A lone tyrosine is the only aromatic residue in a mostly helical patch on the target, an anti-sigma factor antagonist from Streptomyces. Around it lie an arginine, a few uncharged polar residues and a spread of aliphatic side chains. The binder facing this patch is a nanobody of 119 residues. All structures and changes in binding described here come from computational modelling, and none has been measured.

Target sequence: MSDLTFTVEASPSGQCVLDVTGDLDLHTAHRLQHTLDGLAFAGGLVIDLSGVTYCDSTGLTALVGAYRRTQAEHTGFALCGTSQELTRIFQIVGIDQIVAMYDTADQASQALRDAAGRAR

Starting nanobody: QVQLQESGGGLVQAGGSLRLSCAASGSISSFLLVGWYRQAPGKLRELVAAILNDGFTMYADSVKGRFTISRDNAKNTVYLQMNSLKAEDTAVYYCNAVRDTSRGLEKYWGQGTQVTVSS

Computed backbone of the complex, before any changes:
């Protein structure tokens, strides 16, 4: 039985860090979108995937949907904590060349802060 | 089983435009996404643009605002409109498709079409 849970934190520099745990798939991906609908991420959005145990193409599409929202709002987006398998899936699709990926939420948050400073 | 055929490449002067086509042997609506990659001599193949089955488009920063990807499901064809071409856009351009199958994600490539931008 698929389950997906979330923890929302603010980084010290103002990024929204969404910690995702469980299976991200056809049964659960809608919960990600619903959670994002209730979040403010003007300082950037980091999705921490370190707790994700399974991700199918519906889950992948939901992550692209999160990216899509940040682009519409002109804010930064990064992923972190991806397993070796999930990283390979992103590489097959080519998303790794467009979406920034880091090992940890702290690294991702710092990268988004640095990128925002450079854009000024 | 899936065959992708690019066309529309050629020689064009800087500032010019070119439209690439990618014709698929099967229904393009069955793919998770279709995209374009390019490879310049001595460089790794890089993603240029992609269009998902729901119509969402993504672009590399280097082409954003100049290139547009689109699809025509009835013709099983994906297009890349390239405007304001620069010498840096010179490369072999490859059509790519990804399908979600019971065995996982499968990636298919065309043979490539040469784009040369003269200064």
């Amino acid at each position: 039985m698929s389950d997906l849970t979330f923890t929302v934190e603010a980084s010290p520099s103002g990024q929204c860090v969404l910690d995702v745990t469980g299976d991200l798939d056809l049964h659960t991906a809608h919960r990600l979108q619903h959670t994002l609908d209730g979040l403010a991420f003007a300082g950037g959005l980091v999705i921490d995937l370190s707790g994700v145990t399974y991700c199918d193409s519906t889950g992948l599409t939901a992550l692209v949907g999160a990216y899509r929202r940040t682009q519409a709002e002109h804010t930064g987006f990064a992923l972190c904590g991806t397993s070796q398998e999930l990283t390979r899936i992103f590489q097959i699709v080519g998303i790794d060349q467009i979406v920034a990926m880091y090992d940890t939420a702290d690294q991702a948050s710092q990268a988004l802060r640095d990128a925002a400073g450079r854009a000024r | 089983q899936v065959q992708l055929q690019e066309s529309g490449g050629g020689l064009v002067q800087a500032g010019g435009s070119l439209r690439l086509s990618c014709a698929a042997s099967g229904s393009i609506s069955s793919f998770l996404l279709v995209g374009w990659y390019r490879q310049a001599p001595g460089k790794l193949r890089e993603l240029v643009a992609a269009i998902l089955n729901d119509g969402f488009t993504m672009y590399a920063d280097s082409v954003k605002g100049r290139f547009t990807i689109s699809r025509d499901n009835a013709k099983n064809t994906v297009y890349l409109q390239m405007n304001s071409l620069k010498a840096e856009d010179t490369a072999v351009y490859y059509c790519n498709a990804v399908r979600d199958t019971s065995r996982g994600l499968e990636k298919y490539w065309g043979q490539g079409t040469q784009v040369t931008v003269s200064s």

Numbering is sequential along each chain, with no antibody scheme applied. At the outset, the binder's CDR2 lies against target residues V64, Y67 and R68, while CDR1 and CDR3 meet the target's S57, I92 and V93. Binder L47, in the framework, rests on target G94, Q97 and I98. Each step makes one or two replacements in the binder and is compared with the reference, the best design so far.

Swapping in L52I is predicted to leave the nanobody about as good a binder as before. In CDR2, leucine sits against target V64, whereas isoleucine only grazes V64 and R68. Binder M58 meanwhile gains a contact with target I98, which may offset the lighter touch. The starting design remains the reference.

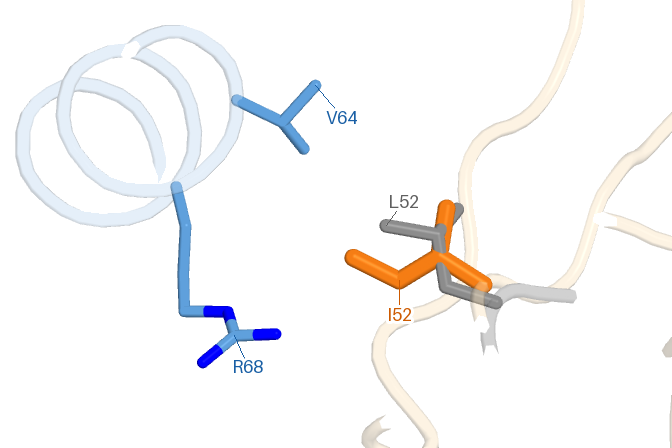
L52I beside target V64 and R68, with the old side chain in gray, the new one in orange and the target's residues in blue. Each close-up shows one of several predicted models, with close polar atoms joined by dashes; the discussion ignores those that don't recur across predictions.

For predicted binding, Y59E is detrimental. This CDR2 position only brushes target I98 with either side chain, and binder M58 again picks up I98, so the contacts do not explain the loss. A charge may be unwelcome beside a hydrophobic surface, or the tyrosine may support the nanobody's own structure.

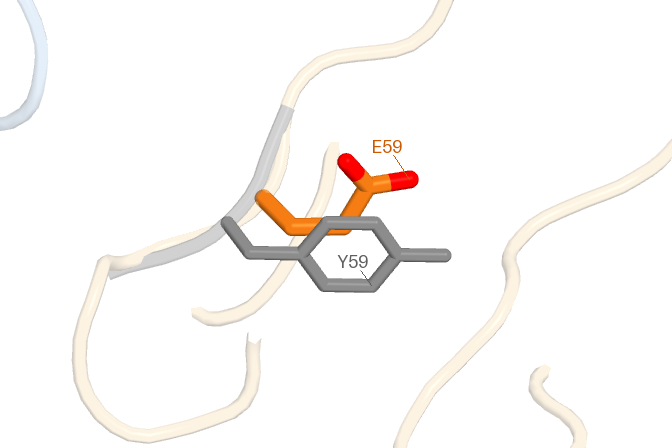
Y59E, with no target residue close enough to be drawn.

With M58V in place, predicted binding falls sharply. The CDR2 methionine lies against target Y67, and with valine the complex has no dependable modelled arrangement. Methionine is long and flexible, and its sulfur suits an aromatic neighbor. Valine, short and branched near the backbone, probably cannot reach as far.

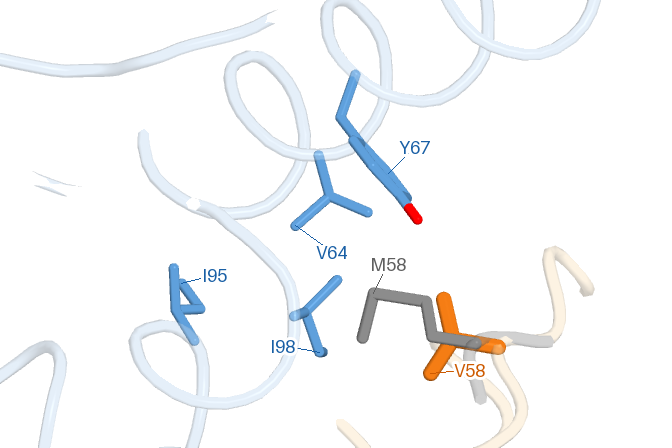
M58V with target V64, Y67, I95 and I98.

The L105R variant's modelled grip on the target is far looser than before. The CDR3 leucine makes only glancing contact with target I89, I92 and V93, yet the arginine variant cannot be placed with confidence. All three neighbors are aliphatic and offer a positive charge no partner, which may be the difficulty.

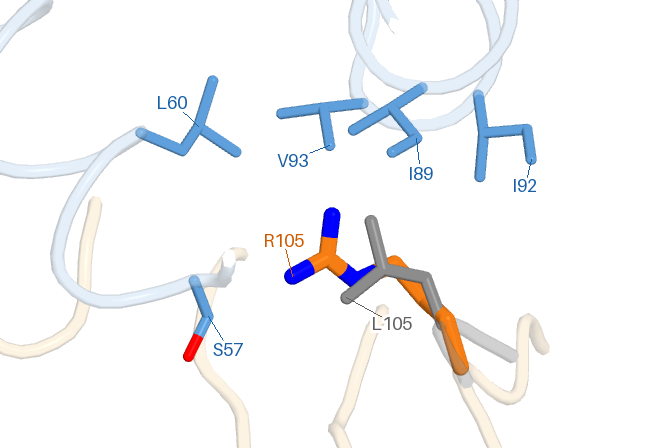
L105R, laid onto the earlier design's pose, with target S57, L60, I89, I92 and V93.

Swapping in L105T is expected to make a much weaker binder. Again no reliable pose emerges to preserve the leucine's light contact with target I89, I92 and V93. Threonine is small and uncharged, so charge cannot account for both losses. The position more likely needs leucine's shape and nonpolar surface, however modest its contacts look.

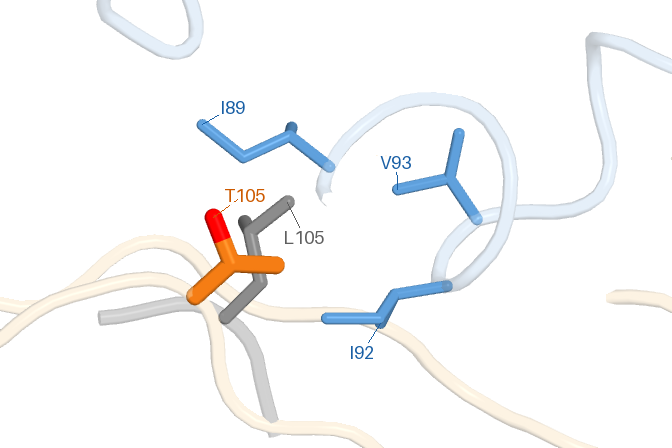
L105T with target I89, I92 and V93.

L32V is computed to be strongly detrimental to binding. In CDR1, leucine leans on target S57, and with valine the position of the nanobody becomes uncertain. Both side chains are hydrophobic, so the loss points to shorter reach or to branching closer to the backbone.

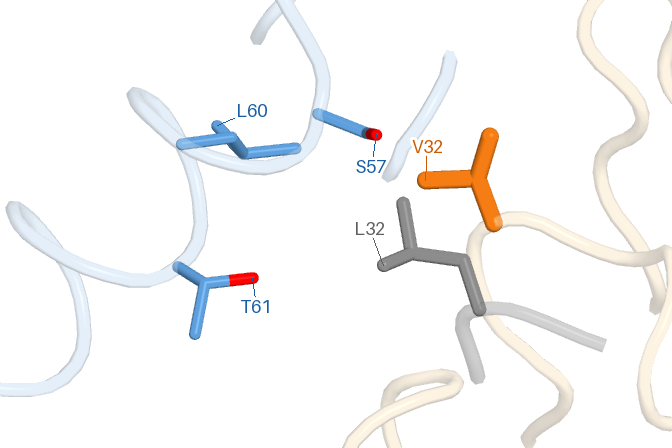
L32V with target S57, L60 and T61.

With L52Y and D100S together, predicted binding drops steeply. The reference sets L52 against target V64, while D100 in CDR3 touches target S57 and hydrogen bonds to it. The variant settles into no convincing pose. Tyrosine brings a hydroxyl toward a nonpolar surface, and serine is a shorter, weaker acceptor than aspartate, but the two effects cannot be separated.

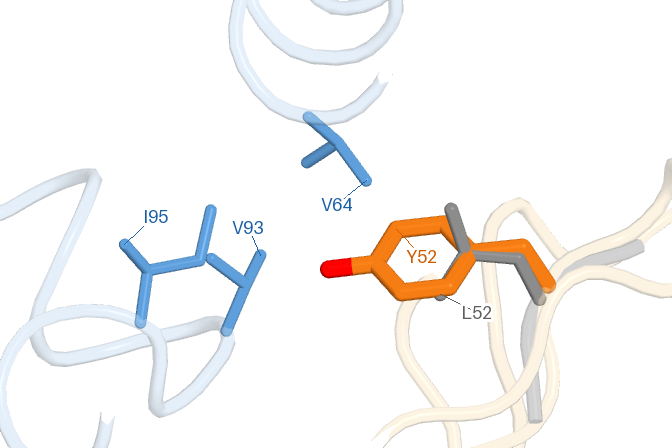
L52Y with target V64, V93 and I95.

The variant carrying Y59V and D100N has a far looser predicted grip. It yields no trustworthy complex, so neither the faint contact of Y59 with target I98 nor the bond from D100 to target S57 can be followed. Asparagine keeps aspartate's size without its charge, which could weaken that bond. Yet replacing Y59 alone has already proved costly, so either change may be responsible.

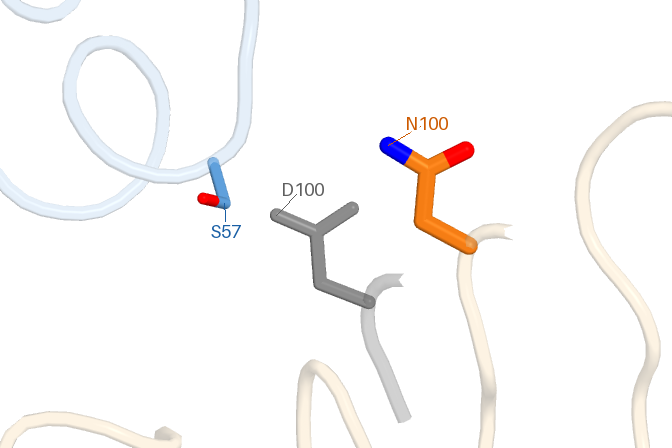
D100N with target S57.

Swapping in E106K is predicted to leave binding much as it was. Neither side chain at this CDR3 position keeps a lasting contact with the target, which probably explains why even a charge reversal is tolerated. The reference is unchanged.

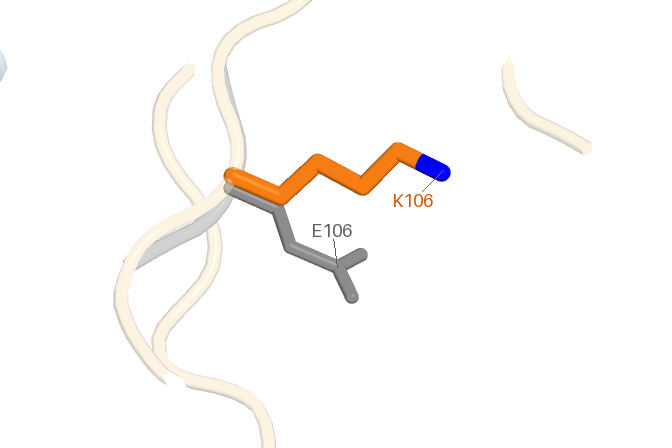
E106K, with no target residue close enough to be drawn.

For modelled binding, the pair L32E and F56S is detrimental. Glutamate retains the contact with target S57 and adds a hydrogen bond to it, while binder D100 loses its hold on that serine. In CDR2, the ring of F56 covers target V64, Y67 and R68, but serine merely skims V64 and R68. The salt bridge from binder D54 to target R68 also disappears. New contacts from binder L52 to target T61 and binder M58 to target V64 evidently do not compensate, though neither replacement can be blamed alone.

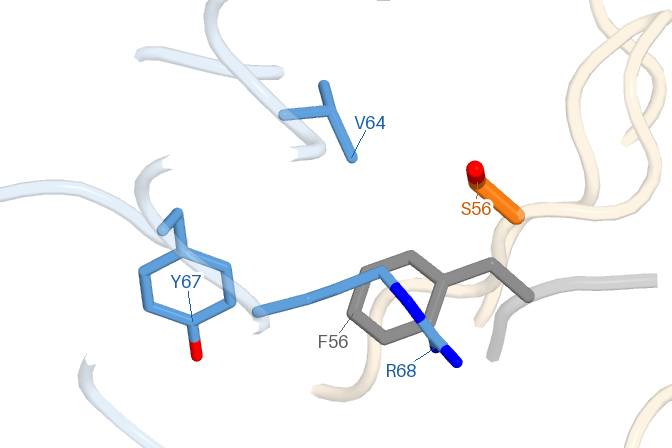
F56S with target V64, Y67 and R68.

With F56R and L105F in place, computed binding falls a long way, and no pose is well supported. Arginine replaces the ring covering target V64, Y67 and R68, and could be repelled by R68. Phenylalanine keeps position 105 nonpolar but may fit poorly beside target I89, I92 and V93. Either could account for the result.

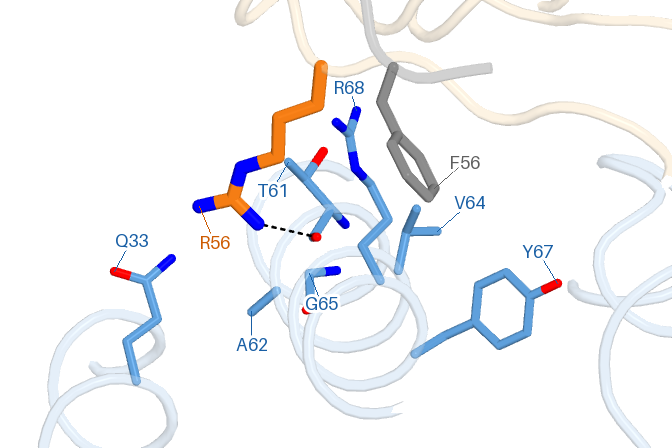
F56R with nearby target residues, including T61, V64, Y67 and R68.

The L32N variant's grip is predicted to be much looser than the reference's. Leucine's contact with target S57 gives way to an ill-defined complex. Asparagine could in principle hydrogen bond to serine, but that ability does not appear to be enough. Reach may matter more, since the longer glutamate, in its paired variant, at least keeps the contact.

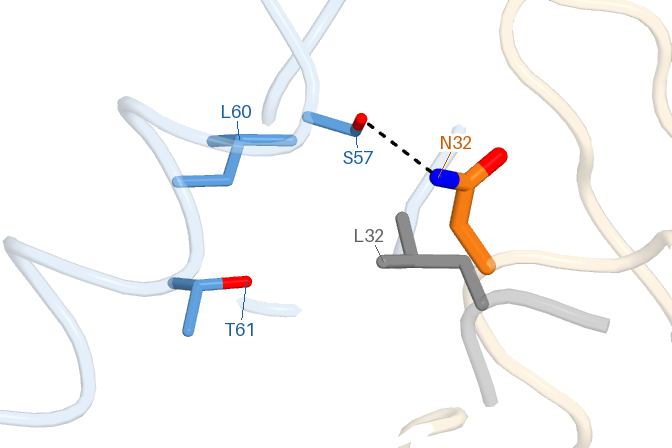
L32N with target S57, L60 and T61.

Swapping in L32H and K107R is expected to give a far weaker binder. Histidine puts a rigid, polar ring where leucine meets target S57. In CDR3, K107 lies along target I92 and hydrogen bonds to its backbone, and arginine offers the same charge in a broader group. The variant has no credible placement. Given the earlier losses at position 32, little can be concluded about the arginine, and the starting design is still the reference.

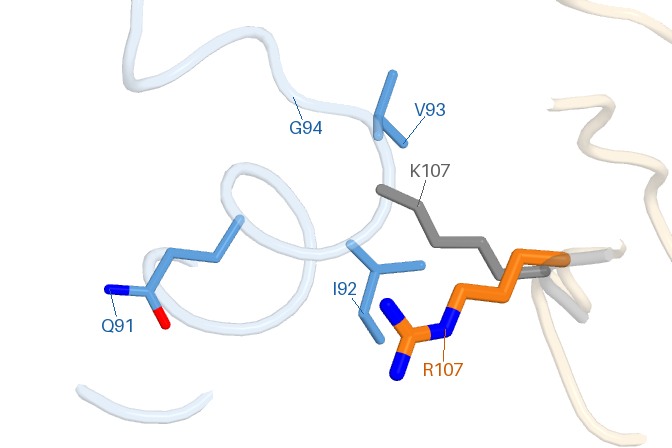
K107R, laid onto the earlier design's pose, with target Q91, I92, V93 and G94.

For predicted binding, the pair F56M and K107E is beneficial. Methionine keeps target V64 and R68, gives up Y67 and adds T61 and G65. Its flexible chain may lie closer to the helix, where glycine leaves room. Glutamate still rests on target I92, without lysine's backbone hydrogen bond.

Elsewhere, binder T57 now hydrogen bonds to target R68, including through the backbone, and binder L52 reaches target T61. The salt bridge from binder D54 to R68 is lost, as are the contacts of binder M58 with target Y67 and binder V98 with target V93. The gain belongs to the two replacements jointly, and both pass into the new reference.

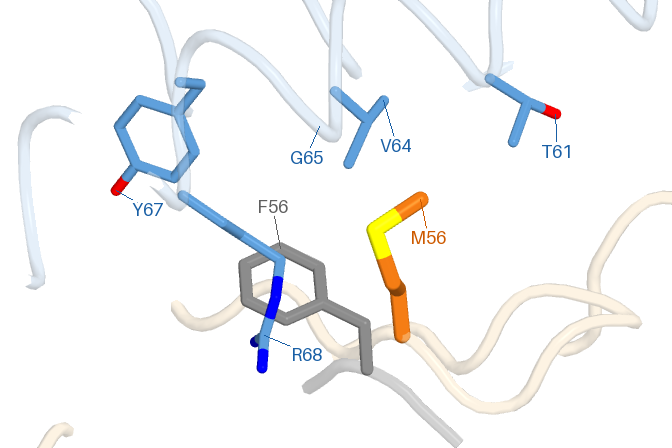
F56M with target T61, V64, G65, Y67 and R68.

With D54N in place, predicted binding rises. Both side chains at this CDR2 position only graze target T61, and the one other change is a lost contact between binder M58 and target I98, so the contacts leave the gain unexplained. With its salt bridge already gone, the aspartate may be an unpaired charge that is better made neutral. D54N joins the reference.

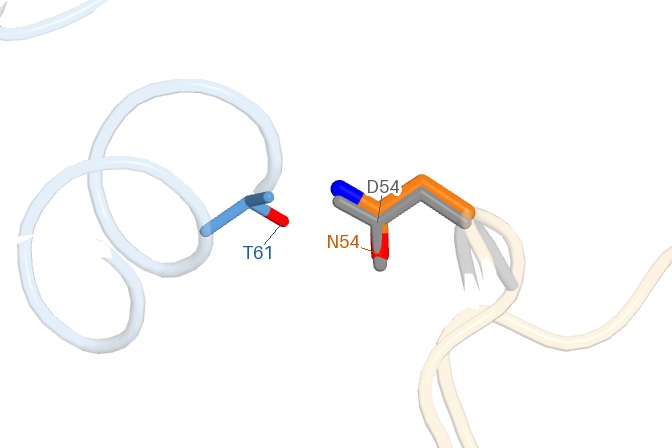
D54N beside target T61.

The M56I variant's modelled grip is looser than before. In the current reference, methionine spans target T61, G65 and R68, whereas isoleucine retains only R68. Hydrophobicity alone thus seems insufficient, and a shorter, branched chain probably cannot follow the helix surface. Methionine stays.

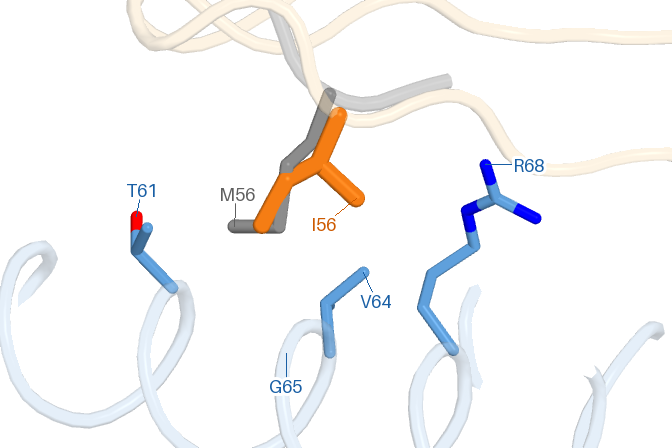
M56I with target T61, V64, G65 and R68.

Swapping in L52W is predicted to make the nanobody a stronger binder. Leucine touches target T61 and V64. Tryptophan keeps both and extends to L60, V93 and I95, while binder M58 regains target I98. The broad indole plausibly fills nonpolar space that leucine and isoleucine leave open. The earlier loss with tyrosine came alongside D100S, so it does not show that rings are excluded here. L52W is carried into the reference.

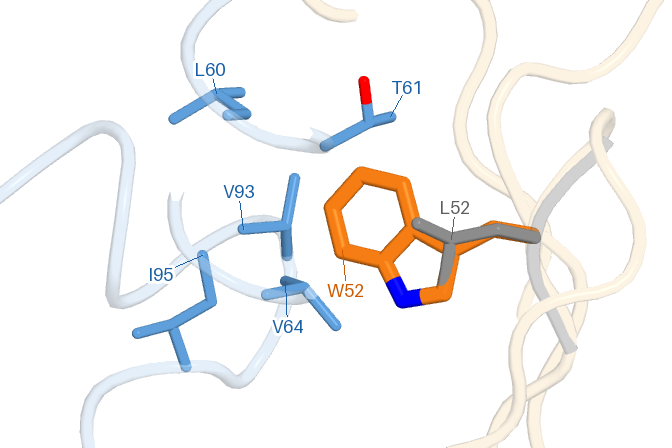
L52W with target L60, T61, V64, V93 and I95.

For computed binding, W52E combined with D100S is severely detrimental, and the complex can no longer be modelled with confidence. Glutamate puts a charge where tryptophan covers the largely nonpolar cluster of target L60, T61, V64, V93 and I95. Serine replaces the aspartate bonded to target S57. Both are plausible causes, and the reference stands.

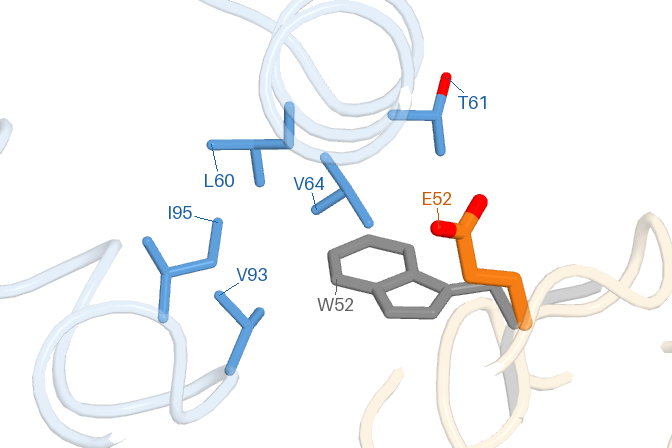
W52E, laid onto the earlier design's pose, with target L60, T61, V64, V93 and I95.

The best design overall carries L52W, D54N, F56M and K107E. Its modelled interface is confident, and it is predicted to bind far better than the starting nanobody.

Final nanobody: QVQLQESGGGLVQAGGSLRLSCAASGSISSFLLVGWYRQAPGKLRELVAAIWNNGMTMYADSVKGRFTISRDNAKNTVYLQMNSLKAEDTAVYYCNAVRDTSRGLEEYWGQGTQVTVSS

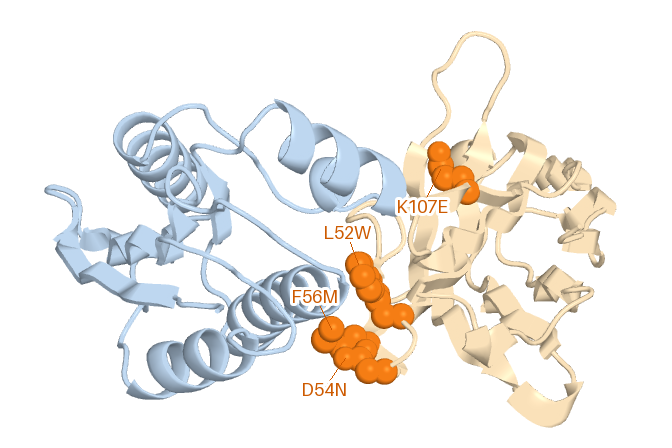
The whole final complex, with the target in pale blue, the binder in pale orange and the side chains that differ from the start as orange spheres.

For this target, the predictions favor broad nonpolar coverage from CDR2. Binder position 52 does best with tryptophan across target L60, T61, V64, V93 and I95. Position 56 favors a long, flexible methionine along target T61, V64, G65 and R68, and position 58 another methionine, which ends up against target V64 and I98. Tyrosine is preferred to glutamate at 59, and neutral asparagine is preferred at 54 once the salt bridge is absent. Hydrogen bonds from binder T57 to target R68 and from binder K64 to target Y67 and Q71 accompany this core. Binder L33 on target V93 and binder L47 on target G94, Q97 and I98 persist throughout the comparison of start and finish, though none of these four supporting positions is varied.

In the other loops, the predictions favor keeping leucine at binder position 32, against target S57, and at 105, against target I92. Aspartate at 100 is prudent to retain for its bond to target S57, although it is only ever replaced alongside another residue. Glutamate at 107 likewise has support only as part of a pair, while position 106 accepts either charge. The changes to avoid, on the modelled evidence, are short, branched side chains at 32, 56 and 58, and polar or charged groups where the binder meets the target's aliphatic surface.